Designing a minibinder against a replication initiator protein

The target is a replication initiator protein, or possibly one domain of it. Its binding site combines a proline-rich loop with neighboring helices, a short second loop and a patch of beta strands.

Target sequence: MHHHAYLWTGPKARFDDEALRRPPHPDPPPAGGRPELTERYRLVAAEFRTSDLPPLETSYWLVKPRSLVRGTWEEAKEAAAWLGERLAEYAPRFAAEHDRDTARLAQLVDAAAERLHAGGDVSYGHYLERPSYLALAVVTCSPNRAAPELPCPCA

Starting binder, 65 residues: QKIVDVDDLDPSEFPESVIYDGVTYDLVKSIPFIDEDGNYMWADEFINEDGEIIIRIVPDPLYLN

At the start, the binder's second and third strands lie against the proline-rich loop, where binder F33 and M41 make backbone hydrogen bonds to target H25. Binder E13, E16 and D44 form salt bridges with target R104, R21 and R22, respectively, and the binder's C-terminal loop rests on the helices. All structures and effects on binding described here come from a structure prediction model, so they are plausible estimates and not measurements.

1. S30->A + Y40->Q leaves predicted binding about unchanged. On the second strand, alanine keeps the backbone hydrogen bond to target E57, which needs no serine hydroxyl. On the third, glutamine gives up much of the tyrosine's packing on the proline-rich loop but adds a hydrogen bond to the backbone of target D27, perhaps an even trade. The starting design stays.

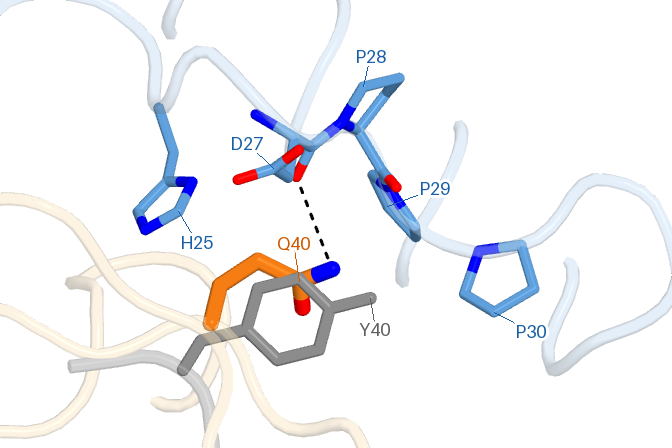
Binder Y40->Q, with the old side chain in gray, the new one in orange, and target H25 and D27 through P30 in blue. Dashes in these pictures mark polar contacts in a single prediction; the text follows the consensus of the predictions, so the two can differ.

2. E13->M + S30->T + D60->L ranks far worse than the start. Threonine adds a hydrogen bond to target E57, but methionine cannot keep the salt bridge to target R104, and binder residue 60 moves from target H25 to target R40. The binder shifts and its M41 loses the backbone bond to H25, losses that seem to outweigh the gain.

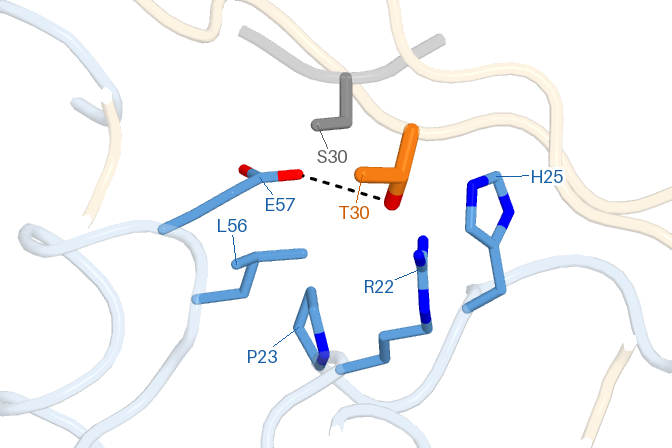
Binder S30->T with target R22, H25, L56 and E57.

3. With L27->V + S30->R, predicted affinity decreases. The shorter valine loses the leucine's hold on target L56 and E57, while arginine bonds to the backbone of L56 in place of the old bond to E57. The binder slides to a shifted position, suggesting that this stretch of its second strand helps set the alignment.

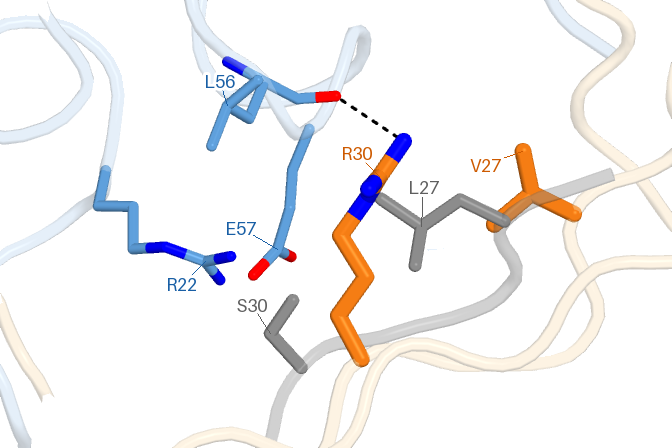
Binder S30->R and L27->V beside target R22, L56 and E57.

4. F14->K + E16->V ranks about level with the start and is not kept. In this binder loop, lysine gives up the phenylalanine's packing against target L108 and Y124, and valine stays on target L56 without the salt bridge to target R21. Binder E13 leaves target R104 for Y127. Either the lost contacts matter little or the new one compensates.

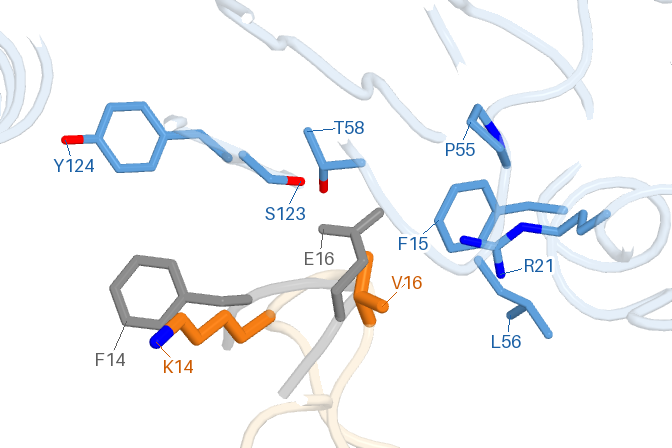
Binder E16->V and F14->K near target R21, L56 and Y124.

5. E13->F + R56->G + D60->K is far less likely to bind, by the model. No reliable placement emerges, so there are no new contacts to read. Removing binder R56 ought to ease repulsion from target R22, but glycine may weaken the fourth strand. The other mutations remove acids that lay against target R104 and H25.

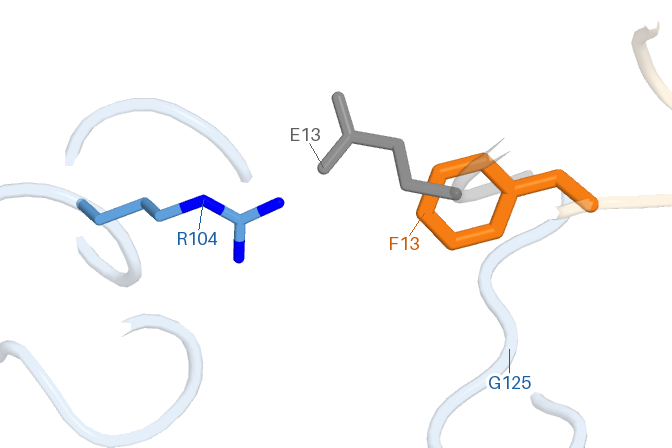
Binder E13->F, overlaid on the earlier pose, with target R104 and G125.

6. Predicted binding is greatly reduced by F33->N + D44->Q + L62->E, and the model cannot settle on a complex. Glutamine lacks the charge that paired binder D44 with target R22, and glutamate puts a charge where leucine lay against target R40 and Y41. Either could be costly, as could asparagine, a poor strand former, at a position bonded to target H25.

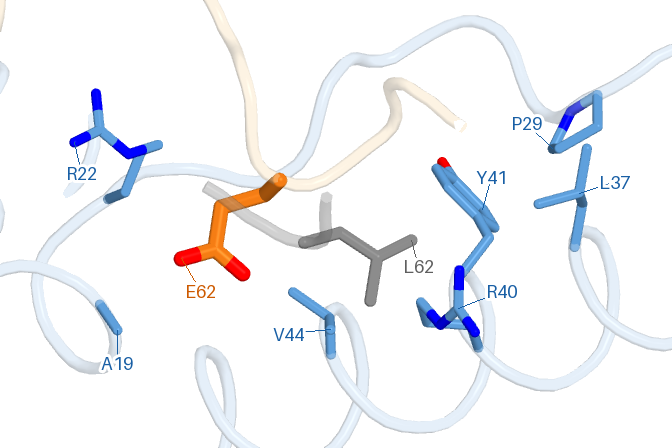
Binder L62->E among target L37, R40, Y41 and V44.

7. E16->R + D44->I scores far below the start. The original acids paired with the adjacent target arginines R21 and R22, and the variant has no dependable pose. Losing both salt bridges while bringing in a positive charge is a likely cause.

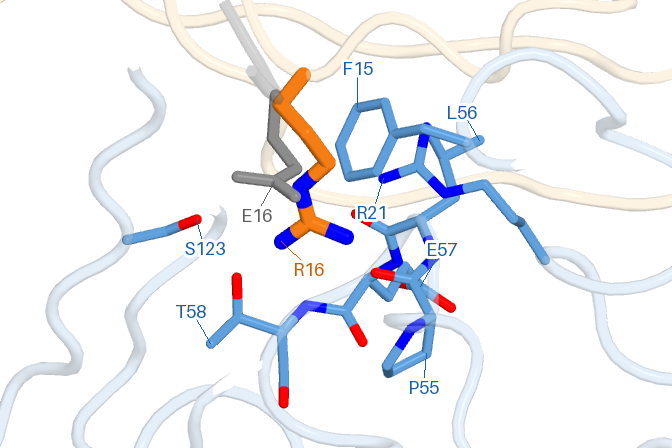
Binder E16->R, superimposed on the earlier pose, near target F15, R21 and L56.

8. For E16->H + P32->Y + Y40->V, predicted affinity decreases sharply, and the docking is uncertain. Binder P32 and Y40 had together covered much of target H25 through P30. A bulky ring in place of the proline and a short branch in place of the tyrosine may spoil that fit, while histidine removes the acid facing target R21.

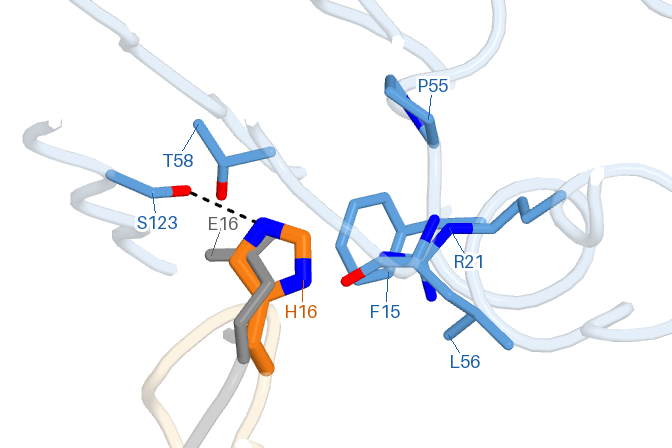
Binder E16->H with target F15, R21, P55 and L56.

9. S30->Y + W42->T + R56->N ranks far below the starting design. The third-strand tryptophan had spread across target R22, P23 and H25, a surface threonine could hardly cover, and tyrosine may crowd the region by target E57. With no trustworthy complex to inspect, both ideas remain conjecture.

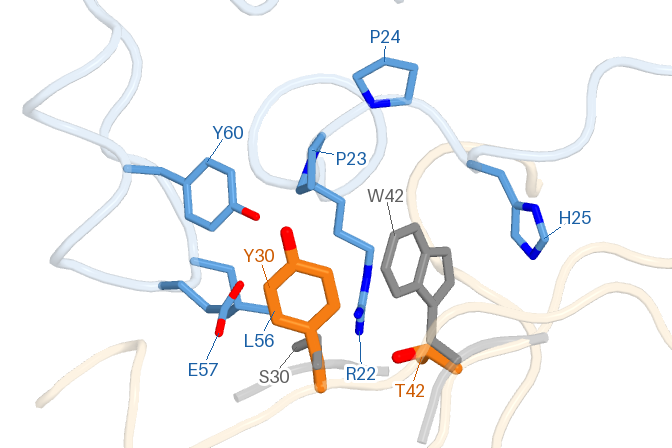
Binder S30->Y and W42->T, laid onto the earlier pose, with target R22, P23, H25 and E57.

10. S30->D + D60->E + N65->E reduces predicted binding. Binder D30 and E65 gain salt bridges to target R22 and R40, and binder E60 still rests on target H25. However, D30 loses the backbone bond to target E57 and sits close to its negative charge, which may cost more than the new pairs return.

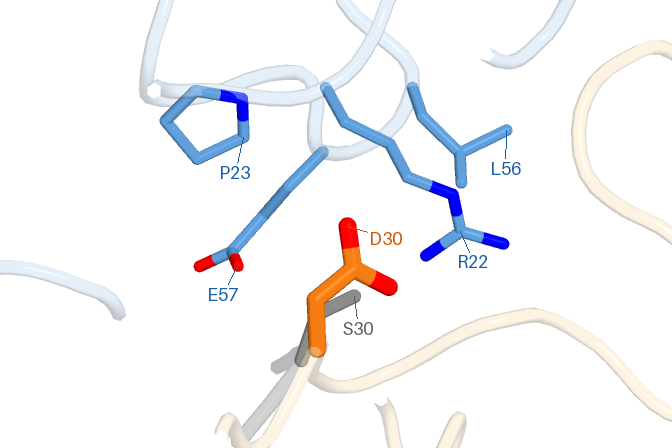
Binder S30->D with target R22, P23, L56 and E57.

11. E16->Q + L27->S + F33->L scores below the start. Glutamine exchanges the salt bridge to target R21 for hydrogen bonds to the backbone of target P55 and L56, and binder L33 preserves the backbone bond to target H25. Serine only grazes L56, so the loss of binder L27's nonpolar packing is a reasonable suspect, as in variant 3.

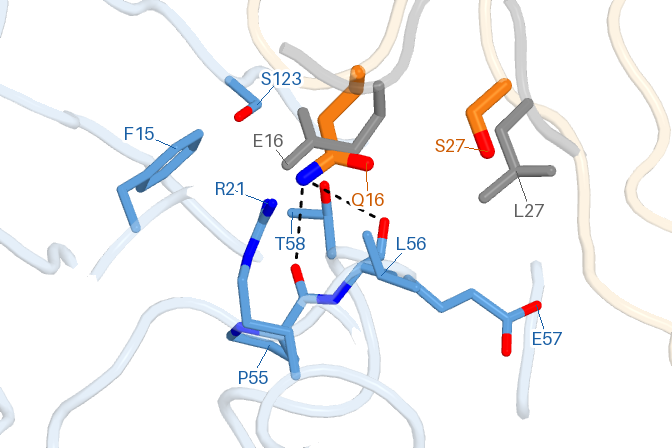
Binder E16->Q and L27->S near target R21, P55, L56 and E57.

12. K29->L + F33->W makes binding much less likely, by the model, which finds no convincing arrangement. The old contacts do not explain this well: binder K29 only brushed target E57, and binder F33 held target H25 through a backbone bond. An effect on the second strand itself is possible.

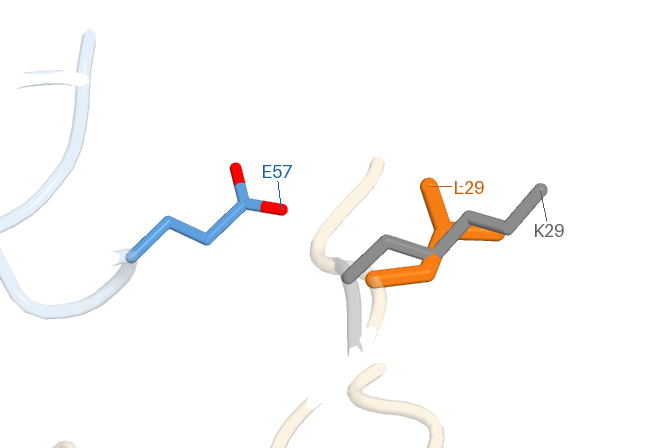
Binder K29->L, placed on the earlier pose, beside target E57.

13. Predicted affinity decreases steeply with D60->S + Y63->Q. These residues of the binder's C-terminal loop had rested on target H25 and L37, respectively. Glutamine is probably a poorer partner for leucine than an aromatic ring, and the aspartate may help shape the loop, but the new placement is too uncertain to tell.

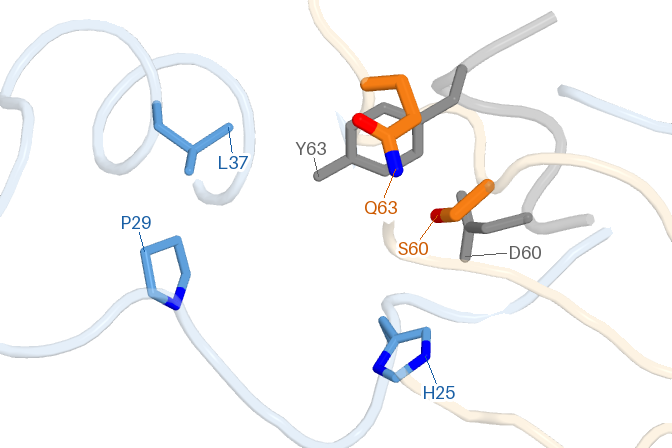
Binder Y63->Q and D60->S with target H25, P29 and L37.

14. L27->V + D60->L ranks far worse than the start, with no well-defined pose. It shortens the side chain that reached target L56 and E57 and puts a nonpolar group in place of the acid beside target H25. Both mutations have appeared in poorer variants already, though never alone, so the blame cannot be divided.

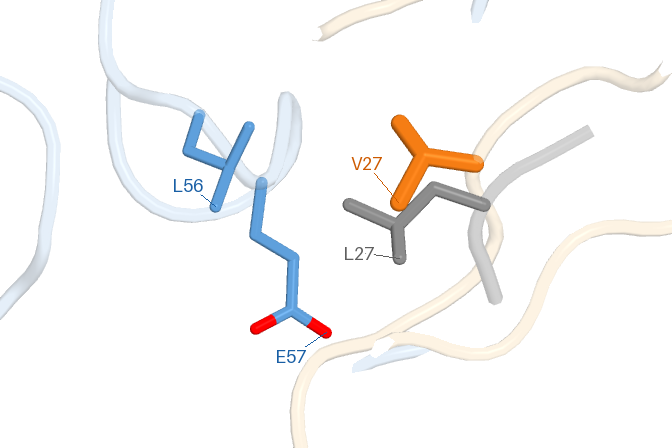
Binder L27->V beside target L56 and E57.

15. With S30->A + Y40->R, predicted affinity increases. Alanine keeps the backbone bond to target E57 and also packs against it. Arginine lies along target H25, D27 and P30, retaining the tyrosine's hydrogen bond to the backbone of target P28 and adding one to that of D27. Variant 1 differs only in having glutamine here, so arginine is the better of the two, probably because it combines those bonds with fuller packing and a positive charge near D27. Both mutations are carried forward in the best design so far.

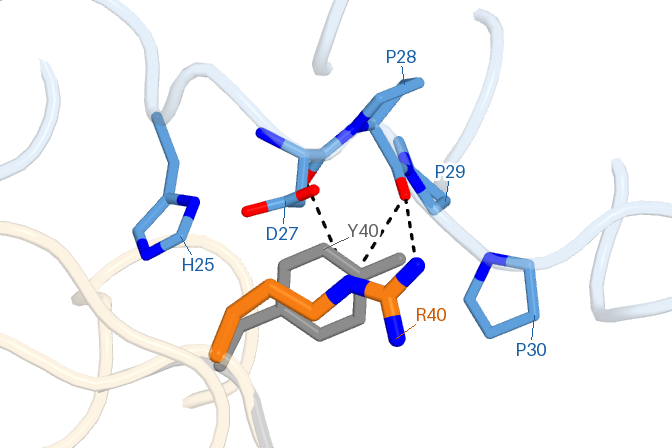
Binder Y40->R along target H25, D27, P28, P29 and P30.

16. E16->Y + D44->W scores far below the best design so far, and the model cannot place it with confidence. As in variant 7, the acids paired with target R21 and R22 are removed together. A similar result from such different replacements suggests that the lost charges matter, although the large rings may also crowd the site.

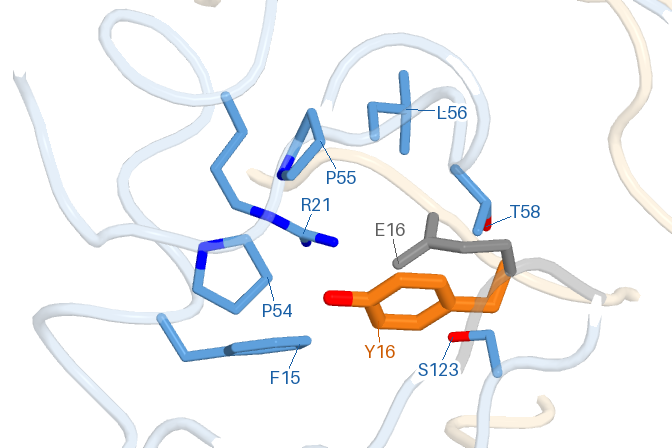
Binder E16->Y, overlaid on the earlier pose, near target F15, R21, P55 and L56.

17. Predicted binding is essentially unchanged by P15->M + W42->L, but the binder sits differently. Its P15 had nestled against target F15 and S123 through G125, and its W42 against target R22, P23 and H25. Now methionine makes a backbone bond to target E18 and leucine just reaches target R115. The tie therefore says little about the original interface, and neither mutation is kept.

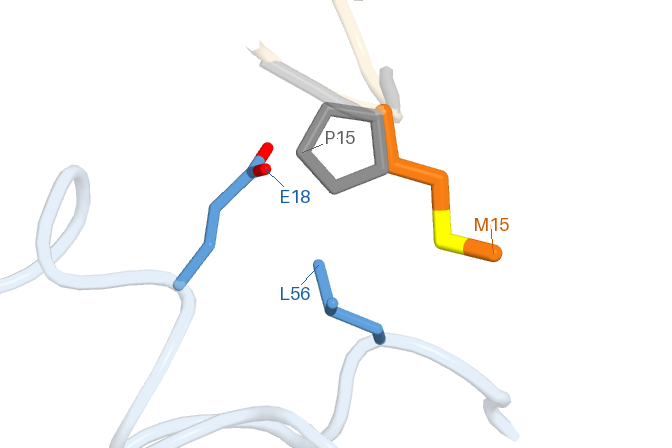
Binder P15->M, with the old binder laid onto the new pose, near target E18 and L56.

18. E16->I + K29->R ranks worse than the best design so far. Isoleucine leans on target L56 without pairing with target R21, and arginine, like the lysine before it, hardly meets target E57. Binder R56 gains a salt bridge to target E18, but binder E13 and F14 let go of target R104, L108 and Y124. A loosened loop may account for the drop.

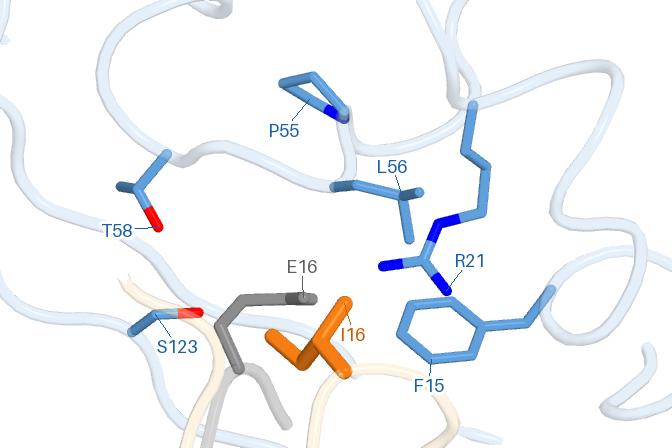
Binder E16->I with target F15, R21, P55 and L56.

19. F14->K + E16->S + F33->L improves predicted binding over the best design so far. Serine replaces the salt bridge with a hydrogen bond to target R21, and both packs against target L56 and bonds to its backbone. Lysine gives up the packing on target L108 and Y124, while binder E13 leaves target R104 for hydrogen bonds with target Y127 and Y133. Leucine keeps the backbone bond to target H25. The loop appears to find a better fit, though no single mutation can be credited, and all three are kept.

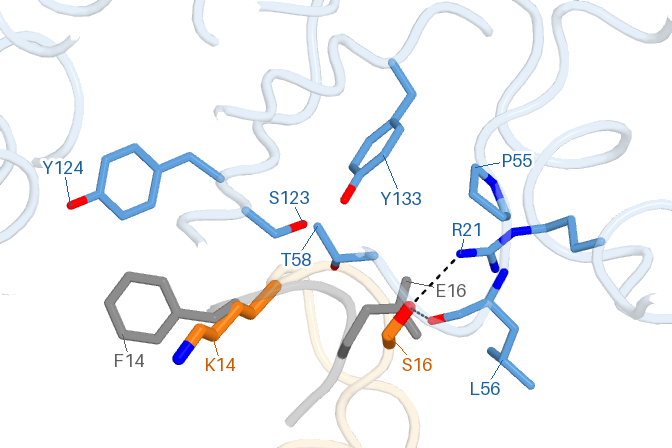
Binder E16->S and F14->K among target R21, L56, S123, Y124 and Y133.

The best design overall is variant 19, which carries F14->K + E16->S + S30->A + F33->L + Y40->R. It ranks far better than the start, and the model is confident of its interface.

Final sequence: QKIVDVDDLDPSEKPSSVIYDGVTYDLVKAIPLIDEDGNRMWADEFINEDGEIIIRIVPDPLYLN

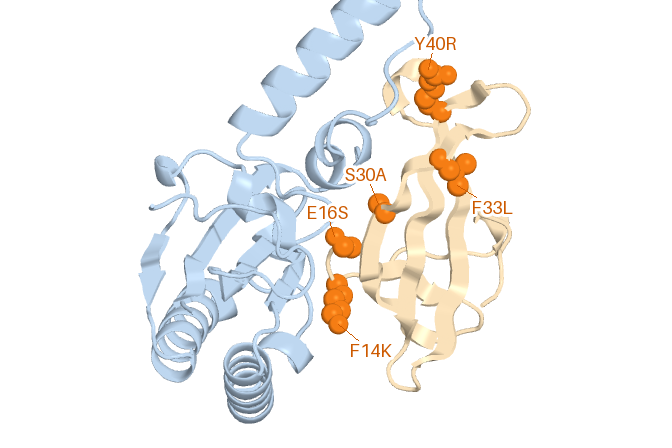
The whole final complex, with the target in pale blue, the binder in pale orange and the side chains that differ from the start as orange spheres.

The predictions favor a binder whose strands hold the target's proline-rich loop. Binder positions 33 and 41 supply backbone hydrogen bonds to target H25, with phenylalanine or leucine serving at 33, while binder P32, I34 and W42 provide nonpolar packing alongside. Binder position 40 suits arginine, a long hydrogen bond donor that can lie along the loop. Opposite target L56 and E57, the favored binder residues are leucine at 27 and a small, neutral side chain at 30.

On the flanks, the predictions favor an acid at binder position 44 to meet target R22, proline at 15 against the target's strands, and an intact D60, P61, L62 and Y63 segment running from target H25 onto the helices. Binder position 16 does not need a charge: a small serine that reaches both target R21 and L56 does well in the company of binder K14 and L33.

The changes to avoid are shortening binder L27, replacing binder D44 or D60, and putting bulk or charge at binder position 30. Every variant with one of these ranks worse, although each carries other mutations too. Extra salt bridges do not by themselves guarantee higher predicted affinity, and both gains here come with close packing and new hydrogen bonds to the target's backbone.